# Side-chain requirements of a minibinder against a C-type lectin domain

A site that mixes aromatic rings, charged groups and exposed loop backbone poses a chemical problem: a binder must cover the nonpolar surfaces without depriving polar atoms of hydrogen-bond partners. The target here is a C-type lectin domain-containing protein from Neogobius melanostomus, and the binder has 92 residues.

Target sequence: MAANGPLIVFLCLTGALLTAGDDPLHNGCTMGWSRFGTRCFKFFNSEKTWTMAEESCNNLGGNLASIHSDEENAFINGLINGPAWLGGNDMDQEGVWMWTDGSPWDYTKWWDGEPNNAGGIEHSLMIHAYGPIATSWNDYPSSKKMGYICVTVGIWS

Starting binder sequence: MSFLEELEQEMDEYIERQRQAGVPEDMLEKLRHYKGLSLSAAEFVLEKFEDENGPGASEEAREKLRRKIRKQLDEVYGQVDELIEEDRRRRQ

Predicted starting complex, target first:
């Protein structure tokens, strides 16, 4: 019996804690998380520095979100209520961007003229929306506080 | 009137025109949400500019930024117009 499988199933079957009204795991994501493909995303309105936001996502079993297509960028736009941290950063080497979740840096949506690394201290990626479908990326100092988006891998098997 | 106040007034006038044109209240609430997002994004970009350039920035640079923000919002509201029209067709 796989350690992860039996524990999850056991909790789902314990009556009053039945998350399978399957609502918490209905689409393979924990309750309150939104599915895109095989991944689960959630926006947190609690304002944190970039590092504290990444730690918060790590405590939930994930990372700050990575984005890999226009469709995923638009999906993320639908989750946010204001500026939000993402997992992108160039802290190890300026100009060399990477995601904290280790996925490929294969897509960008920089606002025109970004990233600009103003003052040599802007090493963290944030996203902002102007309306229903327009979203843009900026680099920003990691010490600033804002909301954030976490990503986890869903349970599909 | 500050730039952000001008944007807000323009957005309020847009929403009122849509209300007078018969746009349903649930769509109007979406428009108010989009207004909030747009103003928040504009404020962020203005604040980032001030953090990066400080009081020494020229008025020309500030005006260029304002035009860039307006250009972005014009594109957004063209798309909002399309969403309103699509919603109208779905309700018929």
């Amino acid at each position: 019996m796989a350690a992860n499988g039996p524990l999850i199933v056991f909790l789902c079957l314990t009556g009053a804690l039945l998350t399978a009204g399957d609502d918490p795991l209905h689409n393979g994501c924990t309750m309150g998380w939104s599915r895109f493909g095989t991944r689960c995303f959630k926006f947190f309105n609690s304002e944190k520095t970039w590092t504290m936001a990444e730690e918060s996502c790590n405590n939930l079993g994930g990372n700050l979100a990575s984005i890999h297509s226009d469709e995923e960028n638009a999906f993320i736009n639908g989750l946010i209520n204001g500026p939000a941290w993402l997992g992108g950063n160039d802290m190890d080497q300026e100009g060399v961007w990477m995601w904290t979740d280790g996925s490929p840096w294969d897509y960008t949506k920089w606002w025109d003229g970004e990233p600009n690394n103003a003052g040599g201290i802007e090493h963290s990626l944030m996203i902002h929306a102007y309306g229903p479908i327009a979203t843009s990326w900026n680099d920003y100092p990691s010490s600033k506080k804002m909301g954030y988006i976490c990503v986890t891998v869903g349970i599909w098997s | 009137m500050s730039f952000l106040e001008e944007l807000e007034q323009e957005m309020d006038e847009y929403i009122e025109r849509q209300r007078q044109a018969g746009v349903p209240e649930d769509m109007l609430e979406k428009l108010r949400h989009y207004k909030g997002l747009s103003l928040s994004a504009a404020e962020f970009v203005l604040e980032k500019f001030e953090d990066e350039n400080g009081p020494g920035a020229s008025e020309e640079a500030r005006e260029k930024l304002r035009r860039k923000i307006r250009k972005q919002l014009d594109e957004v509201y063209g798309q909002v117009d399309e969403l309103i029209e699509e919603d109208r067709r779905r309700r018929q």

All structures and binding changes below come from computational modelling, not from measurement. Binder helices 2 and 3 face the target, covering strand residues such as His128 and Tyr140 and loop residues such as Trp111 and Tyr130. Each variant is built on, and compared with, the best design so far, called the parent.

## The aromatic centre

S38R+F44Y+L73Q is predicted to destabilize the complex greatly. In the parent, binder Ser38 hydrogen-bonds to the backbone of target Tyr130, Leu73 rests against that tyrosine, and Phe44 lies on target Met126, His128, Asn138 and Tyr140. The variant has no reliable placement, and the effects of the added bulk and polarity cannot be separated.

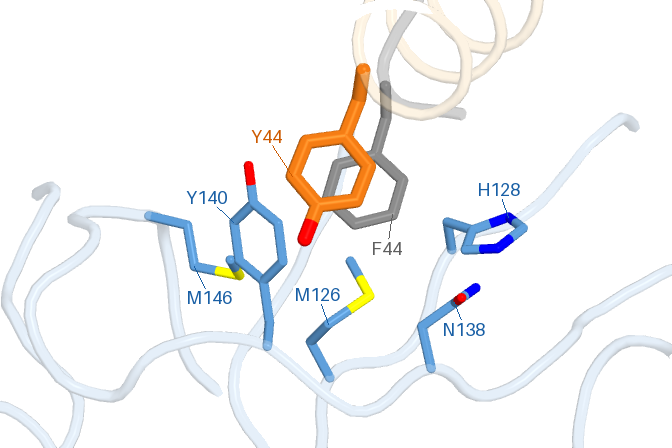
F44Y overlaid on the parent pose near Met126, His128, Asn138 and Tyr140, with the old side chain gray, the new one orange and target residues blue. Throughout, dashed lines are the polar contacts of just the one model drawn; the discussion ignores those that don't recur across predictions.

Q72A alone is strongly disfavored by the calculation. Binder Gln72, on helix 3, lies against target Tyr130, and its truncation leaves the binding mode uncertain. In this parent, the longer side chain may supply needed coverage of the ring.

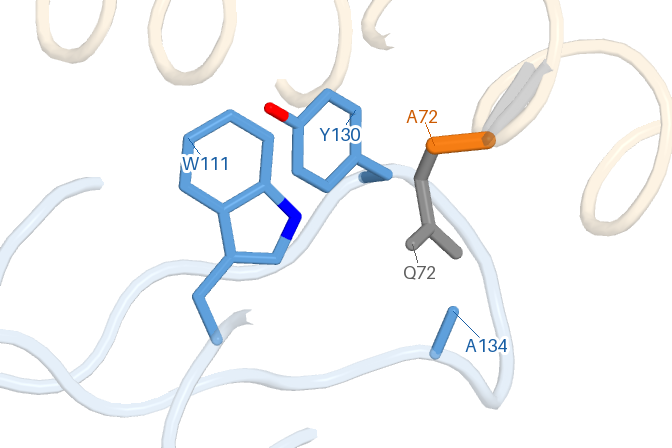
Q72A overlaid on the parent pose near target Trp111, Tyr130 and Ala134.

With F44A+V45M+K68V, computed binding goes down sharply, and no dependable pose emerges. Alanine removes the ring at binder position 44, while the other substitutions reshape Val45 and Lys68, both in contact with target Trp111. Lys68 also hydrogen-bonds to the backbone of target Asp112, which a valine side chain cannot do. Any of these could contribute.

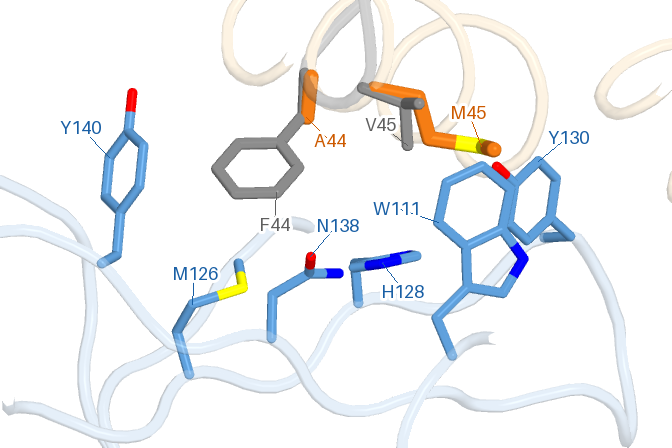
F44A and V45M overlaid on the parent pose near target Trp111, Met126, His128 and Tyr140.

S38R on its own is disfavored, though less severely than the earlier combination containing it. The variant cannot be placed with confidence. Arginine is probably too long to reproduce the close hydrogen bond between binder Ser38 and the target Tyr130 backbone.

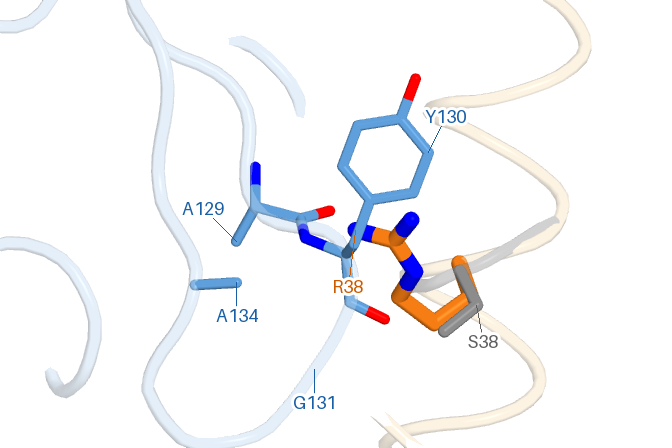
S38R overlaid on the parent pose near target Ala129, Tyr130 and Gly131.

A41F is predicted to stabilize the complex. Binder Ala41 touches target His128 and Tyr130; phenylalanine keeps these contacts, reaches Trp111 and forms a hydrogen bond to His128 through its backbone. Target Tyr130 also gains a contact with binder Leu37 and a hydrogen bond with Gln72, while binder Val76 meets target Gly131. The ring appears to fill spare room among the aromatic side chains. This variant becomes the parent.

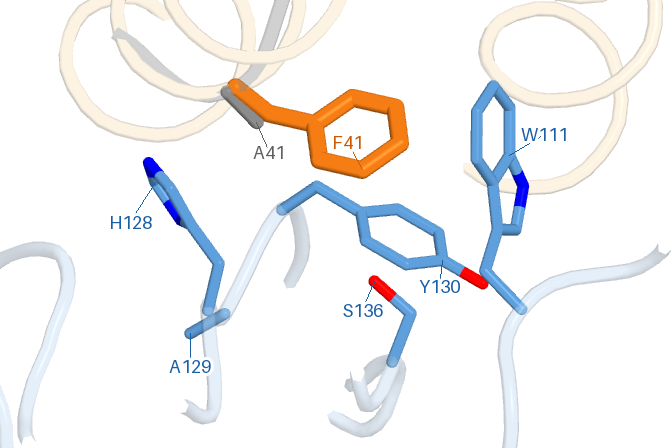
A41F among target Trp111, His128 and Tyr130, with the old binder overlaid on the new pose.

## The Tyr130 loop and its neighbours

Computed binding goes up with L37R+Q72A+Q79E, and all three substitutions are carried forward. Binder Leu37 lay against target Asn81, Ala129 and Tyr130. Arginine leaves Asn81 but hydrogen-bonds to the Asn77 side chain and the backbones of Asn77 and Gly131. Binder Gln79 only touched target Ile133, whereas glutamate spans Pro132 to Ala134 and hydrogen-bonds to the backbones of Ile133 and Ala134. Pairing exposed backbone plausibly helps, although no substitution is isolated.

Binder Ala72 still touches target Tyr130 but loses the hydrogen bond, and binder Glu75 now makes one to that tyrosine. This, or the presence of Phe41, may explain why a substitution disfavored earlier is accommodated here. Target Glu122 loses both its salt bridge with binder Lys48 and its close approach to the like-charged Glu52.

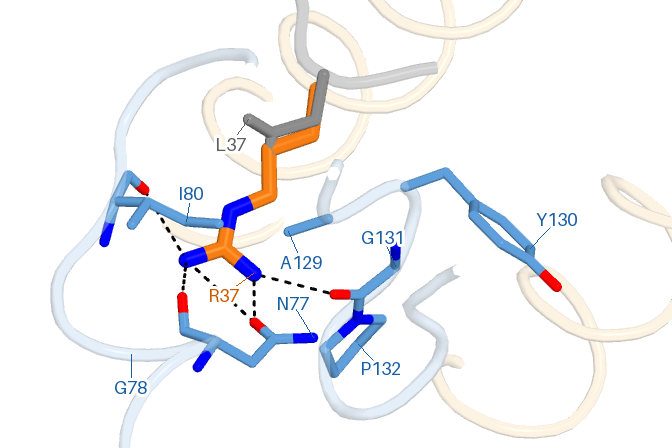
L37R beside target Asn77, Ala129, Tyr130 and Gly131.

The calculation strongly disfavors F41W. Binder Phe41 sits among target Trp111, His128 and Tyr130, and tryptophan there yields no trustworthy pose. Since phenylalanine improves on alanine, the space seems to suit a single ring, with indole too large or wrongly shaped.

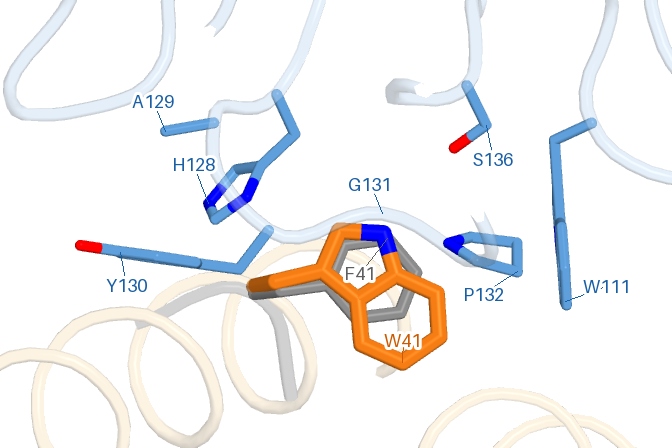
F41W among target Trp111, His128 and Tyr130.

S38F+F41M+R88E is predicted to destabilize the complex severely, leaving its geometry unresolved. It removes the binder hydroxyl that pairs with the target Tyr130 backbone and exchanges the Phe41 ring for a flexible chain. Binder Arg88 has no persistent target contact, so the first two substitutions are the likelier causes.

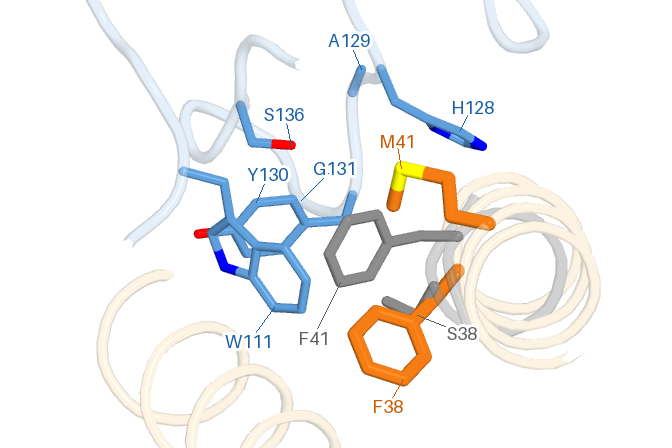
F41M and S38F overlaid on the parent pose near target Trp111, His128 and Tyr130.

For Y34Q+R37V+E79A, computed binding drops steeply. Binder Tyr34 covered target Gly131 and Pro132; glutamine gives up Pro132 but gains a hydrogen bond to the Tyr130 backbone. Binder Val37 keeps contact with target Ala129 and Tyr130 without arginine's hydrogen bonds, and Ala79 makes no lasting contact. Binder Glu75 also disengages, and the earlier interactions with target Glu122 return. The new hydrogen bond apparently cannot offset the lost pairing around the loop.

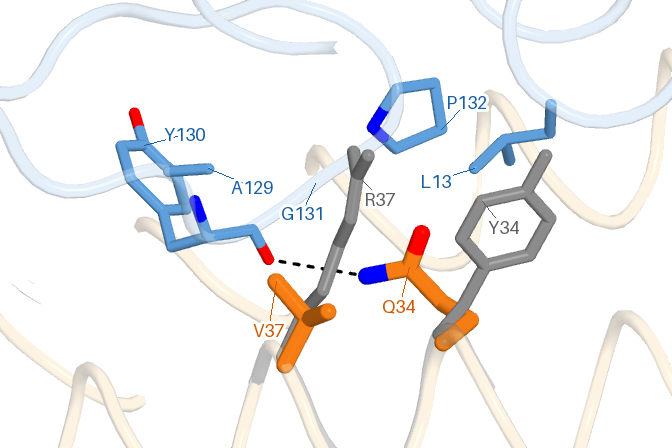
R37V and Y34Q near target Ala129, Tyr130, Gly131 and Pro132, with the old binder overlaid on the new pose.

## The flanks and helix 3

Y34F+S38N+K68F is heavily disfavored and has no well-defined pose. Binder position 34 keeps a ring that could cover target Pro132, but asparagine alters the reach of position 38 toward the Tyr130 backbone. Phenylalanine at binder position 68 might suit target Trp111, yet cannot replace lysine's hydrogen bond to the Asp112 backbone. The individual costs are unknown.

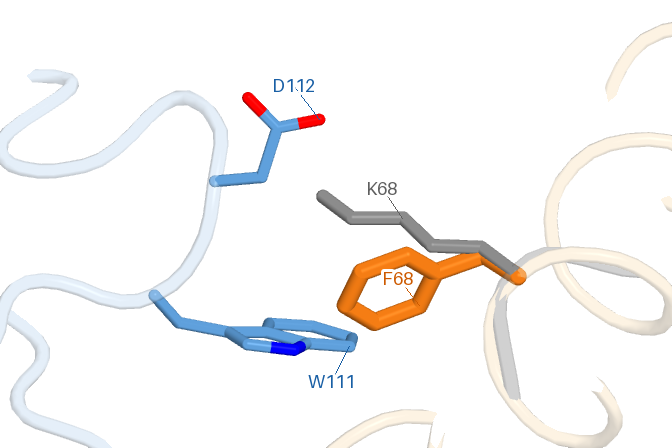
K68F overlaid on the parent pose beside target Trp111 and Asp112.

A large predicted destabilization follows R37W+F44I+E52Y. The parent uses binder Arg37 to bond with target Asn77 and Gly131, Phe44 to cover Met126, His128 and Tyr140, and Glu52 to bond with Asn116. With no credible pose, it is unclear whether the bulky rings at polar positions or the loss of the flat Phe44 ring matters more.

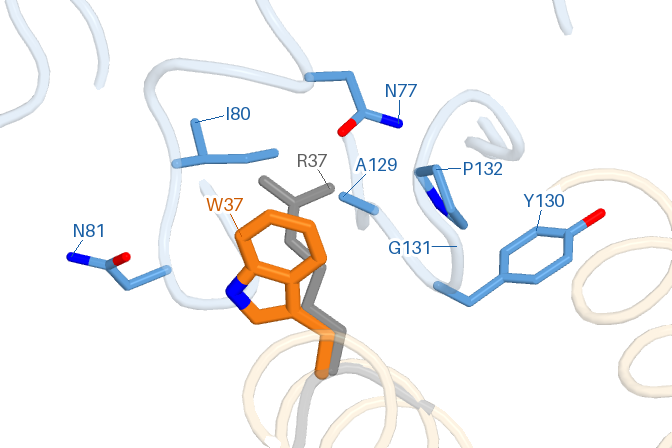
R37W overlaid on the parent pose near target Asn77, Ile80, Tyr130 and Gly131.

Y34K+F41Q+E79L lowers computed binding greatly, and the binder's position becomes uncertain. The rings facing target Pro132 and Trp111 give way to flexible polar chains, while leucine cannot accept hydrogen bonds from the Ile133 and Ala134 backbone. Polarity is plausibly mismatched at each position.

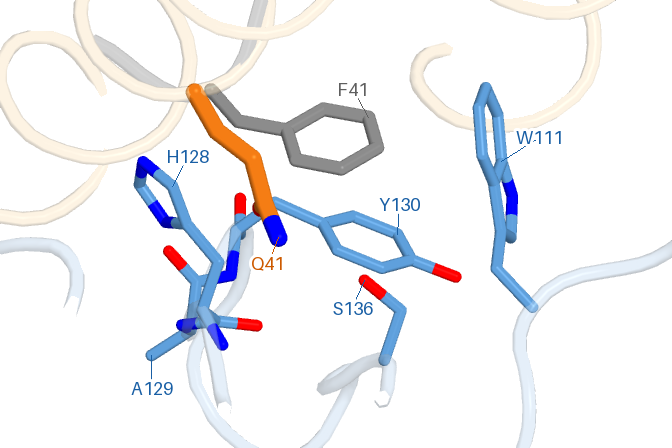
F41Q overlaid on the parent pose among target Trp111, His128 and Tyr130.

E52S+A72I+E79D is also strongly disfavored, with no convincing placement. It shortens the binder side chains that reach target Asn116 and the Ile133–Ala134 backbone, and adds branched bulk beside Tyr130. Aspartate preserves the charge at position 79 but may fall short of its partners, a possibility this combination cannot confirm.

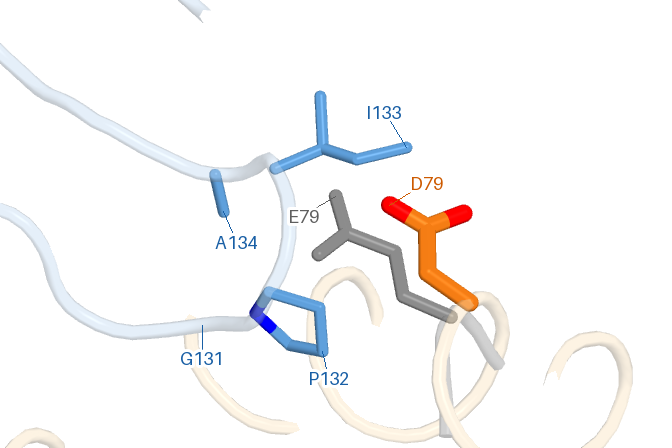
E79D overlaid on the parent pose near target Pro132, Ile133 and Ala134.

K48D+E75Y+E79K is predicted to weaken binding substantially and gives no secure pose. Binder Lys48 forms a salt bridge with target Glu114, which aspartate would be expected to repel. The variant also removes the binder carboxylates that pair with target Tyr130 and the Ile133–Ala134 backbone, so the charge reversal at 48 need not be the sole cause.

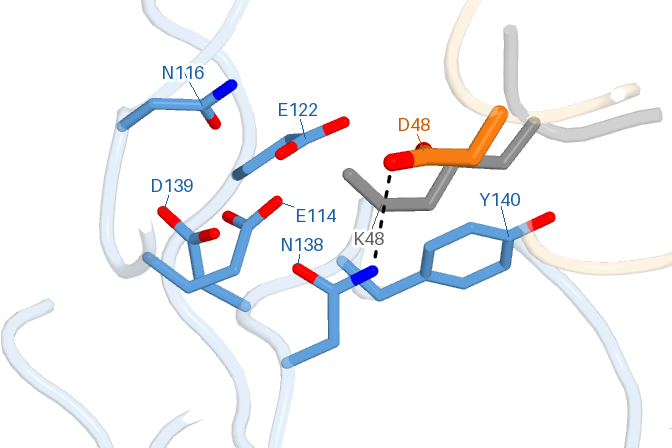
K48D near target Glu114, Glu122, Asn138 and Tyr140.

S40N+V45Q+V80L is favored by the calculation and is retained. Binder Gln45 keeps valine's contact with target Trp111 and adds a hydrogen bond to Asn138. Binder Leu80 rests on target Pro132 as valine did, and position 40 only grazes the target with either residue. Binder Ile69 now reaches target Trp111, while Arg37 loses contact with Ala129. The added hydrogen bond is a plausible contributor but is not tested alone.

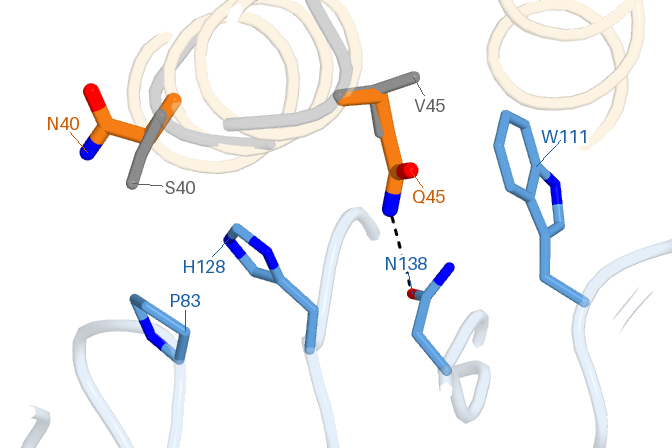
V45Q and S40N near target Pro83, Trp111, His128 and Asn138.

## The interface as a whole

The best design carries L37R+S40N+A41F+V45Q+Q72A+Q79E+V80L. The calculation favors it far above the starting binder and predicts its interface with confidence.

Final binder sequence: MSFLEELEQEMDEYIERQRQAGVPEDMLEKLRHYKGRSLNFAEFQLEKFEDENGPGASEEAREKLRRKIRKALDEVYGELDELIEEDRRRRQ

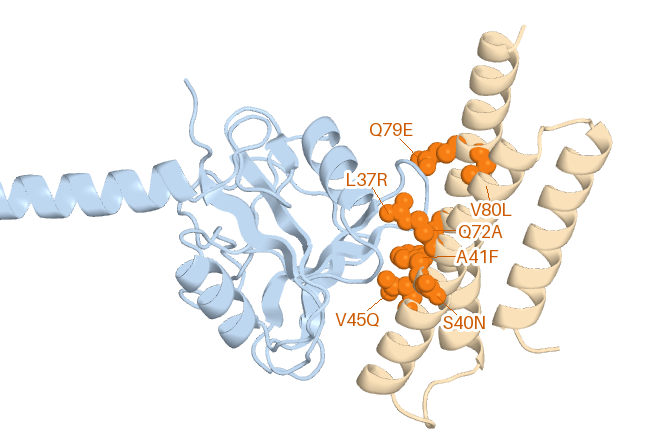
The final complex, with the target pale blue, the binder pale orange and side chains that differ from the start as orange spheres.

The predictions favor an aromatic centre with polar groups around it. The clearest preference is phenylalanine at binder position 41, among target Trp111, His128 and Tyr130. Binder Phe44 covers target Met126, His128 and Tyr140, while Tyr34 and Leu80 cover Pro132.

Around the target's Tyr130 loop, the favored design has small Ser38, a long hydrogen-bond donor in Arg37, and glutamate acceptors at 75 and 79. On the other flank, binder Gln45, Lys48, Glu52 and Lys68 pair with target Asn138, Glu114, Asn116 and the Asp112 backbone, respectively. Support for most of these comes from modelled contacts and combined substitutions.

Single substitutions argue against tryptophan at binder position 41 and arginine at 38, and against alanine at 72 in the starting context. More tentatively, the predictions favor keeping the rings at 34 and 44, avoiding an acid opposite target Glu114, and preserving the reach and hydrogen-bonding groups of the side chains that meet the target backbone.